Side-chain edits in a nanobody against a CENP-V/GFA domain-containing protein

The starting design is a nanobody modelled with all three CDRs and a little framework against a loop-rich face of a CENP-V/GFA domain-containing protein. Structures and effects alike come from computation, not from experiment.

Target: MPDLPATGSCRCGALQVEVSAPPIMTAACHCRGCQKMSASAFSLTAMVPARGFRVVSGTPVQGGIKGPVCSHFHCAACFAWVFTRITGMEDLVNIRPVMFDRPAWCEPFIETLCAEKLPWFTTPARHHFDGFPPEDRFAGLMAEFADAMAGRL

Starting nanobody: QVQLQESGGGLVQPGGSLRLSCAASGFTVSTFILNWVRQAPEKGLEWVSAISGIFSIRYYKDSVKGRFTVSRDNAKNTLYLQMNSLKPEDAAQYYCAKSEDWDHYEYDYRGQGTQVTVSS

Structure prediction before any mutation:
């Protein structure tokens, strides 16, 4: 079993975070916003329980873009995007799993906003959505994720 | 091809009600964050309300909370905005807009809009 808690950090090391519960989902998002914020073909997300997430060093600042739904948090020194909080979903935090030395957290199980995916790119995700999964599918996807990733997180 | 068409605008007195509709084609409304945004003359776009694809969480600008209700009908692939207790400051061209679900930032598509006019 992978050891928890796990520590992750921004690129420069000034902002450090700790995760003490395994992700409940991993995703690659292909939307244009994620491409711009990541300067890449997609963003990678691991959804973790908020009770298992804390900032242990540094002071995160809001960055990227501000909207009514998402609050994106960055290192004040190197500007790395480290985590996002979603209004109305306070029980979860969306982390950038690449900030941790956890390859399994970086492997997307689903991919979202594939309608905006760069056409030359593919991922190992098992499920592909033009937008997000339909609401009635998400509980089943979480159960499938937990089963498929057992002992690997 | 993604298309959004707004309707239901009109002229009402202060305190009145309107229900806006946004018919969508080319994508499934339940799988995206859908937004209502508005624009008054000589002003920028102002975000009003959103409904997420996951968990159907509804979001409102503070000035419209308790007066406006966003909803969707998945069978009709349609987004709605019920506007009650309308005020003169609510007068604007209203648009529905599709955006990314995980990061509510960009409005990838929006329709032509529907005009809401509030006059005493």
């Amino acid at each position: 079993m992978p050891d928890l808690p796990a520590t992750g950090s921004c690129r420069c090391g000034a902002l450090q975070v700790e995760v003490s519960a395994p992700p409940i989902m991993t995703a690659a998002c292909h939307c244009r916003g994620c491409q711009k914020m990541s300067a890449s073909a997609f963003s990678l997300t691991a959804m973790v329980p908020a009770r298992g997430f804390r900032v242990v060093s540094g002071t995160p600042v809001q960055g990227g873009i501000k909207g009514p739904v998402c609050s994106h948090f960055h290192c004040a020194a190197c500007f790395a995007w480290v985590f996002t909080r979603i209004t109305g979903m306070e029980d979860l935090v969306n982390i950038r799993p690449v900030m941790f030395d956890r390859p399994a957290w970086c492997e997307p199980f689903i991919e979202t906003l594939c309608a905006e995916k760069l056409p030359w790119f593919t991922t190992p995700a098992r499920h592909h959505f033009d937008g997000f999964p339909p609401e009635d599918r998400f509980a089943g996807l979480m159960a499938e994720f937990a089963d498929a990733m057992a002992g690997r997180l | 091809q993604v298309q959004l068409q707004e309707s239901g605008g009109g002229l009402v007195q202060p305190g009145g009600s309107l229900r806006l509709s946004c018919a969508a084609s080319g994508f499934t409304v339940s799988t995206f964050i859908l937004n209502w945004v508005r624009q008054a003359p000589e002003k920028g776009l102002e975000w009003v309300s959103a409904i997420s694809g996951i968990f159907s969480i509804r979001y409102y600008k503070d000035s419209v909370k308790g007066r406006f209700t966003v909803s969707r009908d998945n069978a009709k692939n349609t987004l709605y905005l019920q506007m009650n207790s309308l005020k003169p400051e609510d007068a604007a061209q209203y648009y529905c807009a599709k955006s990314e679900d995980w990061d509510h930032y960009e409005y990838d598509y929006r329709g032509q809009g529907t005009q809401v006019t509030v006059s005493s």

Numbering runs sequentially along each chain, without an antibody scheme. In CDR1, T31 makes a backbone hydrogen bond with target F132, and F32 rests on target L113 and G131. CDR2 lays I54, F55, I57 and Y59 across a largely hydrophobic surface that includes target V69, M89, F132 and F138, while binder S56 and framework R72 engage target E135. Framework W47 meets target P68. From CDR3, W102, D103 and Y105 reach target F132, H72 and I65, respectively. Each trial edits the parent sequence, meaning the best design so far, and is judged against it.

Trial 1. Y105K/E106Y is predicted to be damaging. In the parent sequence, binder Y105 lies against target I65, while binder E106 has no consistent partner. The variant cannot be placed reliably on the target. Trading a ring for a lysine beside isoleucine is a plausible cost, but the pair also makes CDR3 less negative, and neither edit can be singled out.

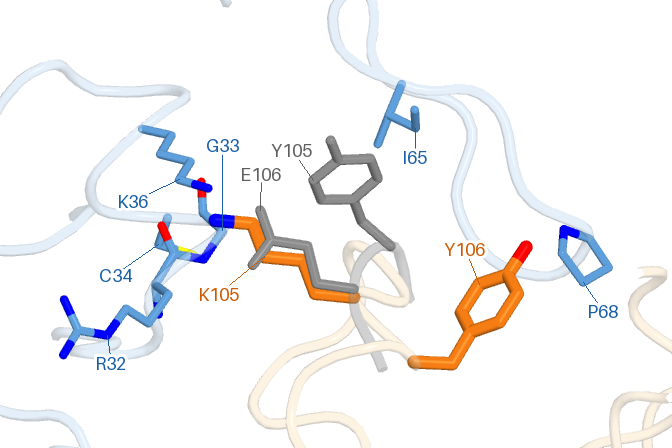
Y105K/E106Y laid onto the parent pose near target R32, G33, C34, K36, I65 and P68, with old side chains gray, new ones orange and target residues blue. In every panel, a dashed line is a polar contact in that particular model; the text counts only contacts that most of the models share.

Trial 2. T31Y is also predicted to be damaging. Binder T31 sits close enough to pair its backbone with that of target F132 while touching target P134. With tyrosine there is no dependable pose to inspect, though such a close approach may leave too little room for a ring.

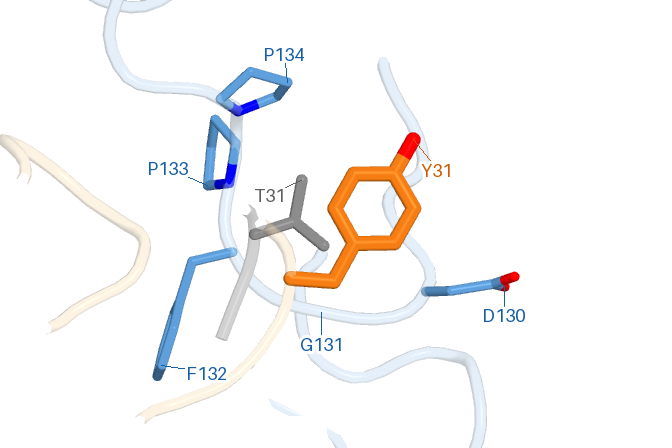
T31Y beside target D130, G131, F132, P133 and P134.

Trial 3. I57Q is predicted to be tolerated, with no real change. Binder I57 covers target G88 and M89. Glutamine's methylenes might do similar work, but the variant's placement is too uncertain to say. Since it offers no advantage, the parent sequence keeps isoleucine.

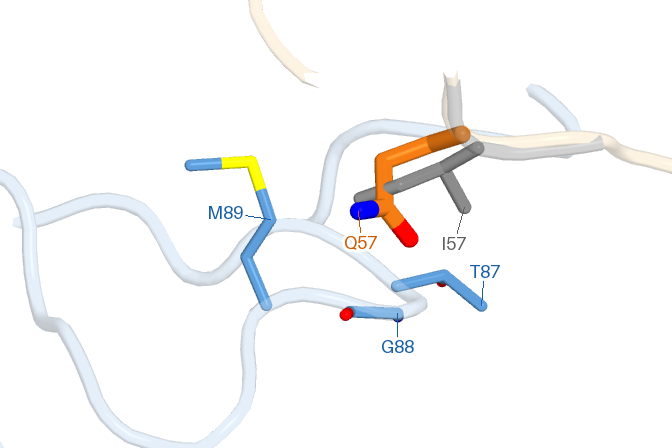
I57Q with target T87, G88 and M89.

Trial 4. For D101K, the predicted effect is damaging. Binder D101 has no persistent target contact in the parent sequence, and the variant has no well-defined pose, so contacts do not explain this result. Reversing the charge could alter the shape of CDR3 or its longer-range electrostatics.

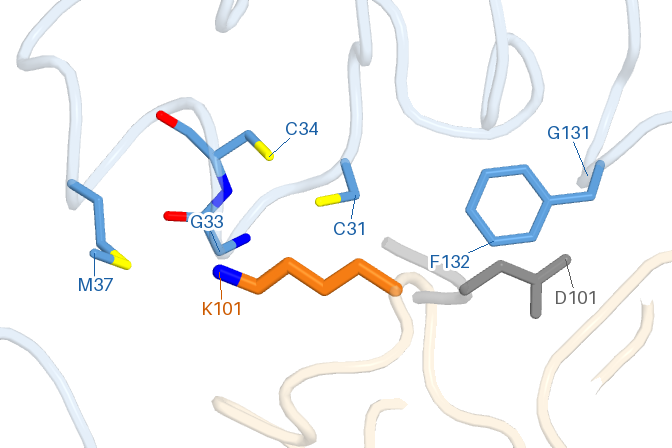
D101K laid onto the parent pose, with target C31, G33, C34, M37, G131 and F132.

Trial 5. D103W is predicted to be damaging. Binder D103 lies against target H72 and hydrogen-bonds to it. Tryptophan is far bulkier and has no equivalent of the carboxylate's acceptor oxygens. Either difference could matter, although the model leaves the ring's position unresolved.

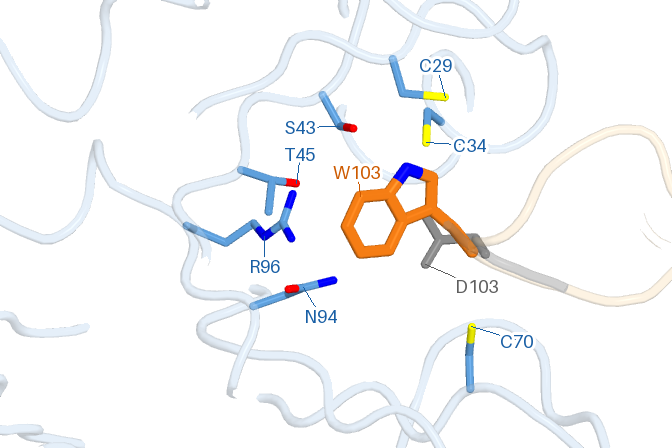
D103W with target C29, C34, S43, T45, C70, N94 and R96.

Trial 6. D103S, at the same position, is likewise predicted to be damaging. No trustworthy pose shows what becomes of the contact with target H72. Serine is small and polar, so excess bulk cannot account for both substitutions. More likely the position depends on aspartate's charge, its reach, or both.

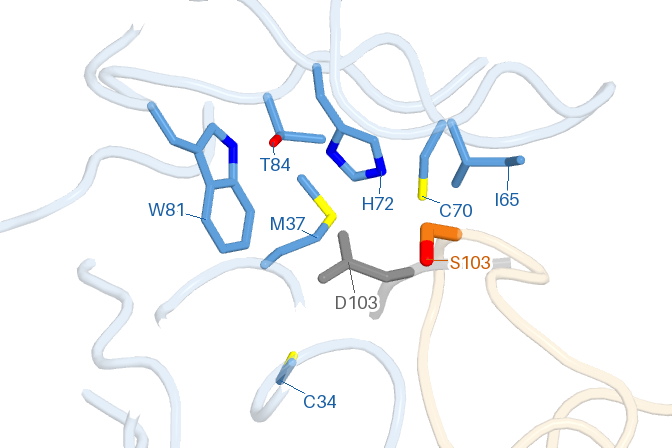
D103S laid onto the parent pose, with target C34, M37, I65, C70, H72, W81 and T84.

Trial 7. The pair Y59F/W102S is predicted to be damaging. Binder Y59 rests on target V69 and T87 and hydrogen-bonds to the T87 backbone, while binder W102 leans on target F132. One edit removes a hydroxyl and the other a whole indole. The variant does not settle convincingly on the target, and the cost cannot be divided between them.

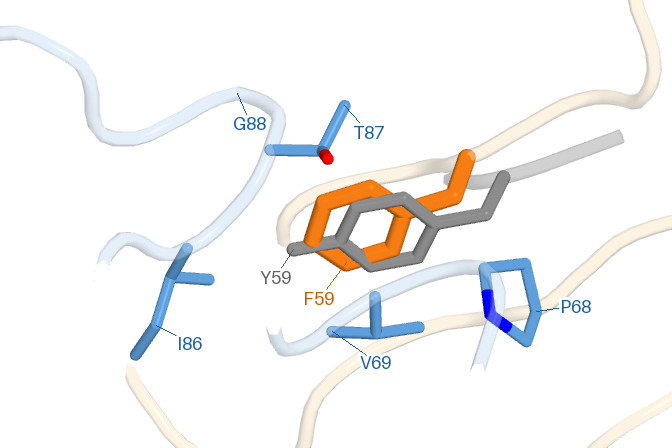
Y59F with target P68, V69, I86, T87 and G88.

Trial 8. Y59M on its own is predicted to be damaging. Methionine is hydrophobic, but offers neither the flat ring that covers target V69 and T87 nor a hydroxyl for the T87 backbone. Its own placement is uncertain. The inference is that this site asks for more than a flexible, greasy side chain.

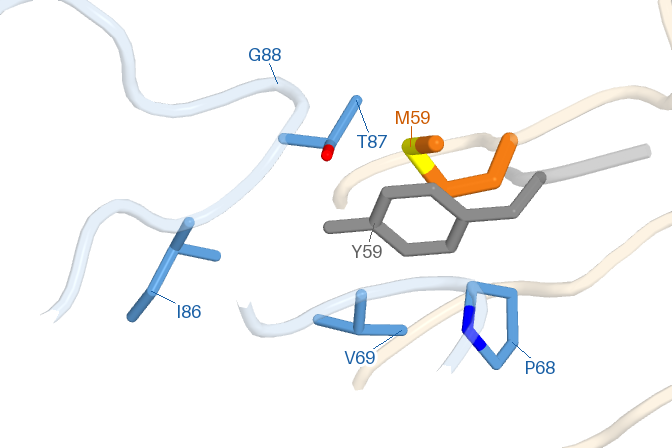
Y59M with target P68, V69, I86, T87 and G88.

Trial 9. Together, T31D/D101V are predicted to be damaging. The first edit puts a charge where binder T31 approaches target F132 and P134, and the second removes one from a CDR3 position with no regular partner. Desolvating the new carboxylate may be costly, but without a reliable pose or either edit alone, that remains a guess. The starting design is still the parent sequence.

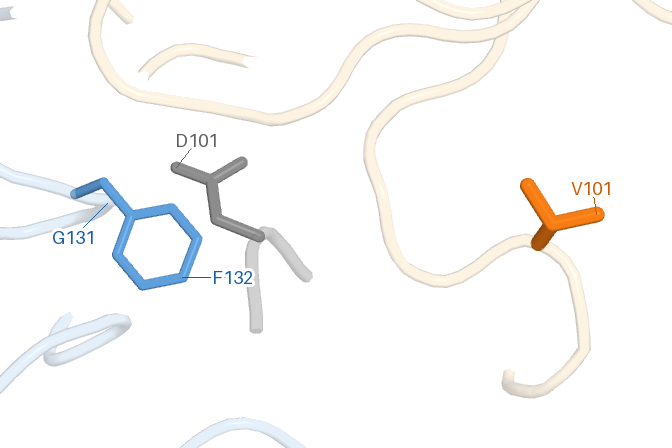
D101V laid onto the parent pose, near target G131 and F132.

Trial 10. Y105F is predicted to be tolerated, leaving the design about level. Where the tyrosine lies on target I65, phenylalanine only grazes target P68. Binder H104 takes over I65, and binder D103 gains a hydrogen bond to the backbone of target C70 while losing its packing against target H72. These shifts appear to cancel, and the edit is not kept.

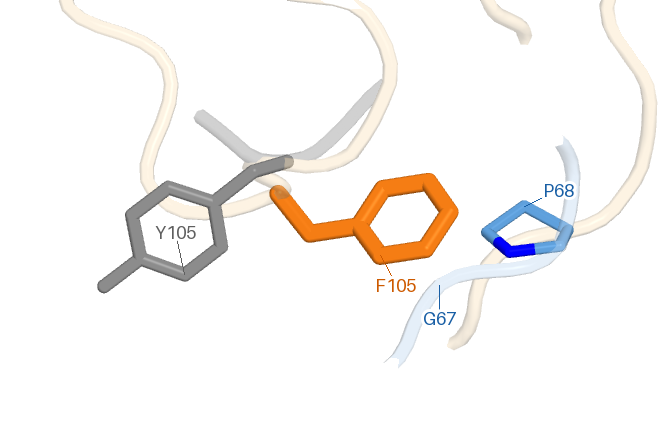
Y105F near target G67 and P68, with the parent binder laid onto the new pose.

Trial 11. W102Y is predicted to be advantageous. Tryptophan contacts target F132, whereas tyrosine keeps that partner and adds target V69 and C70. Binder D103 leaves target H72 for G67 and a hydrogen bond to the V69 backbone, and binder E100 reaches target L113. The salt bridge from binder R72 to target E135 is lost. The smaller ring seems to let CDR3 seat more closely, enough to outweigh the losses. W102Y enters the parent sequence.

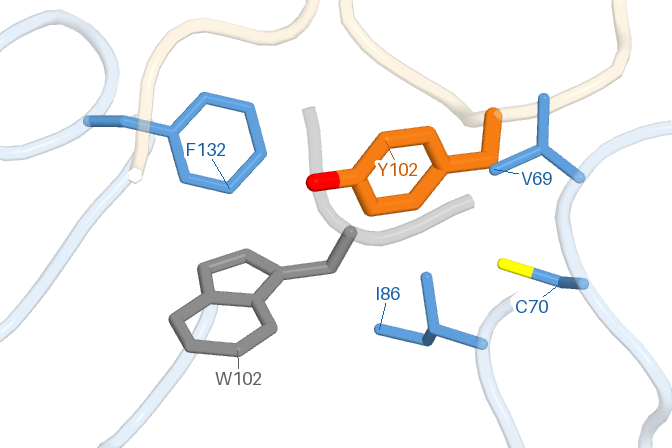
W102Y among target V69, C70, I86 and F132, with the parent binder laid onto the new pose.

Trial 12. I33L/G53A is predicted to be strongly advantageous. Binder I33 touches target F132, but L33 turns to target V69. Meanwhile binder position 53, which as glycine merely brushes target E135, now meets F132. Binder D103 gains packing on target C70 and recovers its H72 hydrogen bond, giving up G67 and the V69 backbone bond, and binder E100 leaves target L113. The two edits may share the hydrophobic surface more effectively, though neither can be credited alone. Both are carried forward.

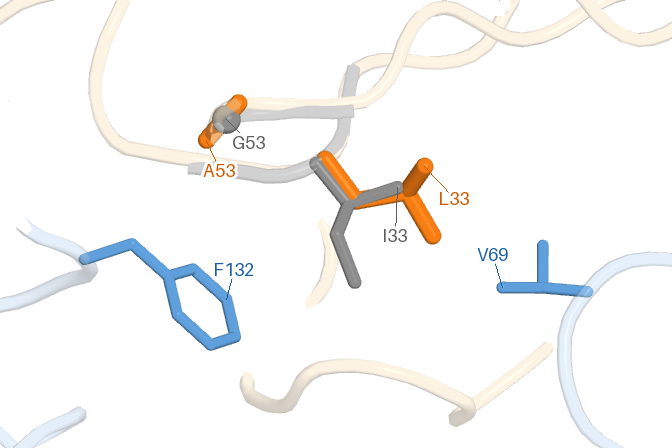
I33L/G53A with target V69 and F132.

Trial 13. A53D is predicted to be severely damaging. Alanine's packing against target F132 gives way to a hydrogen bond with that residue's backbone, and binder F55 picks up target E135. However, binder T31, F32 and I54 lose target P134, G131 and P133, respectively. A larger, charged group in this close-fitting spot probably disturbs its neighbours and is expensive to desolvate, which the new hydrogen bond does not repay.

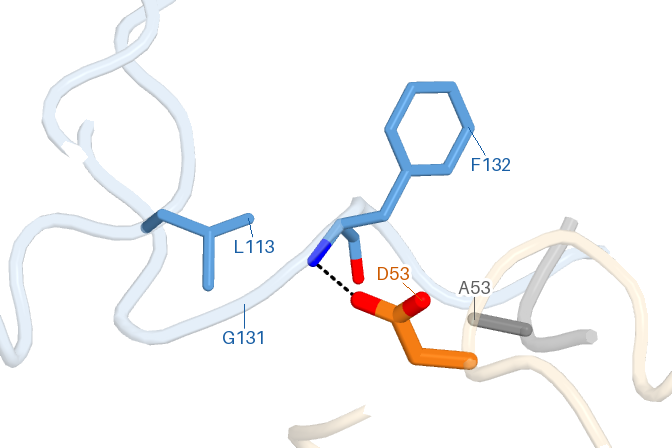
A53D with target L113, G131 and F132.

Trial 14. For H104S, the predicted effect is strongly advantageous. The histidine has no stable target contact, and serine only skims target I65 through P68, so the explanation probably lies with its neighbours. Binder E100 now packs against target R32 and pairs backbones with it, and binder D103 regains target G67. Lost are the D103 hydrogen bond to target H72 and the contact of binder D101 with target C31. A small residue here may allow CDR3 a better-fitting conformation. H104S joins the parent sequence.

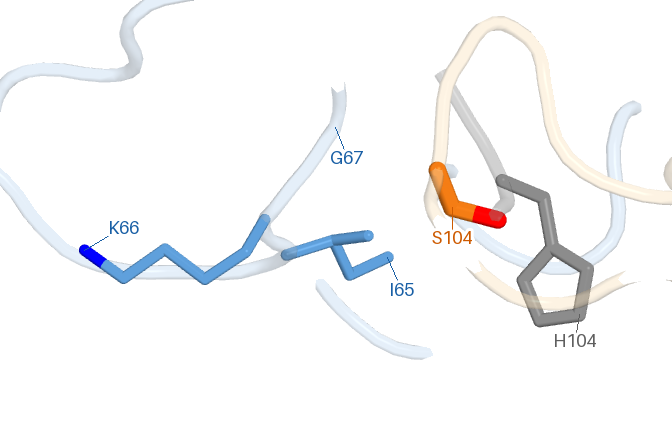
H104S beside target I65, K66 and G67.

Trial 15. F55Y/Y105H is predicted to be damaging. Binder Y55 keeps phenylalanine's partners, target M89 and F138. Binder Y105 by now lies along target K66, G67 and P68, whereas histidine shifts to target I65, still with a hydrogen bond to the K66 backbone. Binder E100 loses its hold on target R32, although binder D101 and Y102 gain target C31 and V69, respectively. The visible changes are in CDR3, but a cost from the added hydroxyl at binder position 55 cannot be excluded.

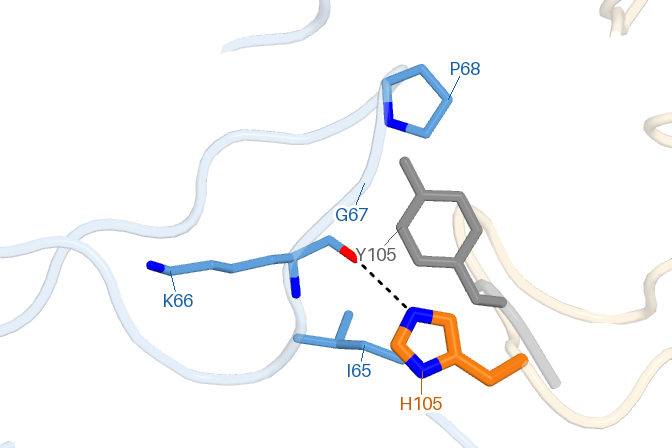
Y105H with target I65, K66, G67 and P68.

Trial 16. F55L is predicted to be very damaging. Binder F55 spans target M89 and F138, while leucine reaches only M89. Farther off, binder E100 loses its backbone bond to target R32 and binder D101 its packing on target G33, while binder Y102 gains target V69. Hydrophobicity alone seems insufficient: tyrosine in the previous trial retains F138, suggesting that it takes a ring to bridge the two.

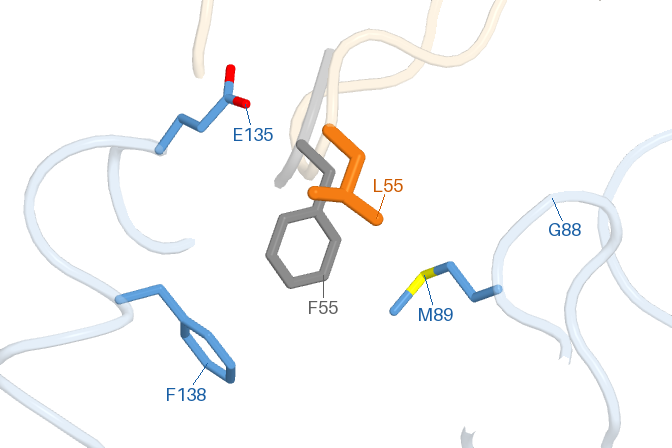
F55L with target G88, M89, E135 and F138.

Trial 17. D103E is predicted to be strongly damaging. In the parent sequence, binder D103 nestles against target G67 through C70 and hydrogen-bonds to the backbone of V69 and C70. Glutamate still touches C70 but bonds to target H72 instead, and binder Y105 loses its packing on target K66. The charge is unchanged, so the extra methylene probably carries the carboxylate past the backbone site. Taken with tryptophan and serine earlier, this points to a need for aspartate's particular length and chemistry.

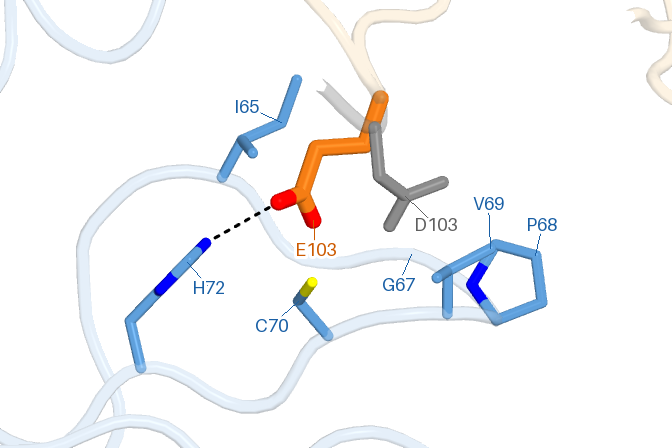
D103E with target I65, G67, P68, V69, C70 and H72.

Trial 18. The prediction for F32H is severely damaging. Binder F32 covers target L113, D130 and G131, whereas histidine makes only glancing contact with target L113 and E116. Binder T31 slips from target P134 to G131, and binder E100 loses its backbone bond to target R32. A new contact from binder D101 to target I65 does not compensate, nor does parting E100 from the like charge of target E116. The smaller, more polar ring is presumably a poor cover for this patch.

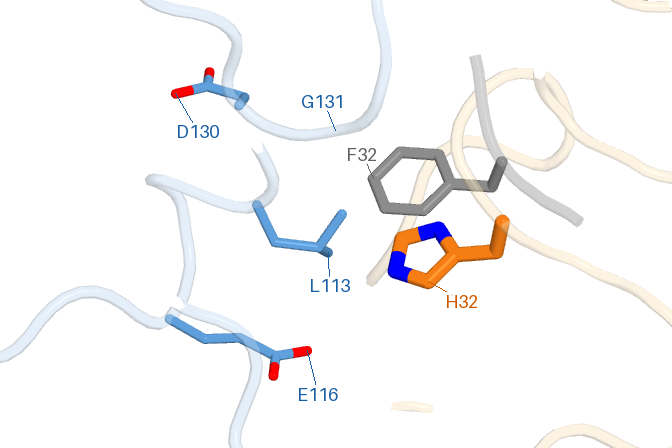
F32H with target L113, E116, D130 and G131.

The best design overall is the one from trial 14. It carries I33L/G53A/W102Y/H104S, is predicted to be far better than the start, and has a confidently modelled interface.

Final nanobody: QVQLQESGGGLVQPGGSLRLSCAASGFTVSTFLLNWVRQAPEKGLEWVSAISAIFSIRYYKDSVKGRFTVSRDNAKNTLYLQMNSLKPEDAAQYYCAKSEDYDSYEYDYRGQGTQVTVSS

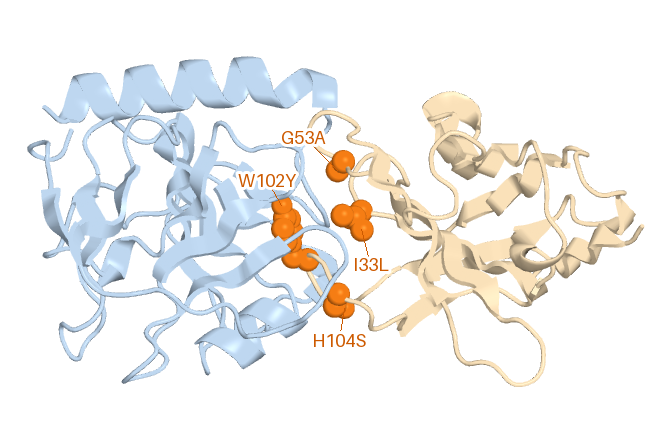
The whole final complex, with the target pale blue, the binder pale orange and side chains that differ from the start as orange spheres.

Against this target, the predictions favor hydrophobic cover around V69, M89, L113, F132 and F138, combined with hydrogen bonds to exposed backbone. On the binder, that means phenylalanine at 32 over target L113, phenylalanine at 55 bridging target M89 and F138, and tyrosine at 59, offering target T87 both a ring and a hydroxyl. Binder L33 and A53 are favored as a pair, and threonine suits the close approach at 31. Binder position 57 is more forgiving, at least of glutamine.

In CDR3, the predictions favor tyrosine over tryptophan at 102, aspartate at 103 for the backbone of target V69 and C70, and a small serine at 104. Tyrosine at 105 follows target K66 through P68, with phenylalanine tolerated in the starting design. They argue against a bulky ring at binder position 31, a carboxylate at 53 and a lysine at 101. They also warn against edits that only look conservative: F32H, F55L and D103E each preserve a broad chemical character while losing the modelled fit.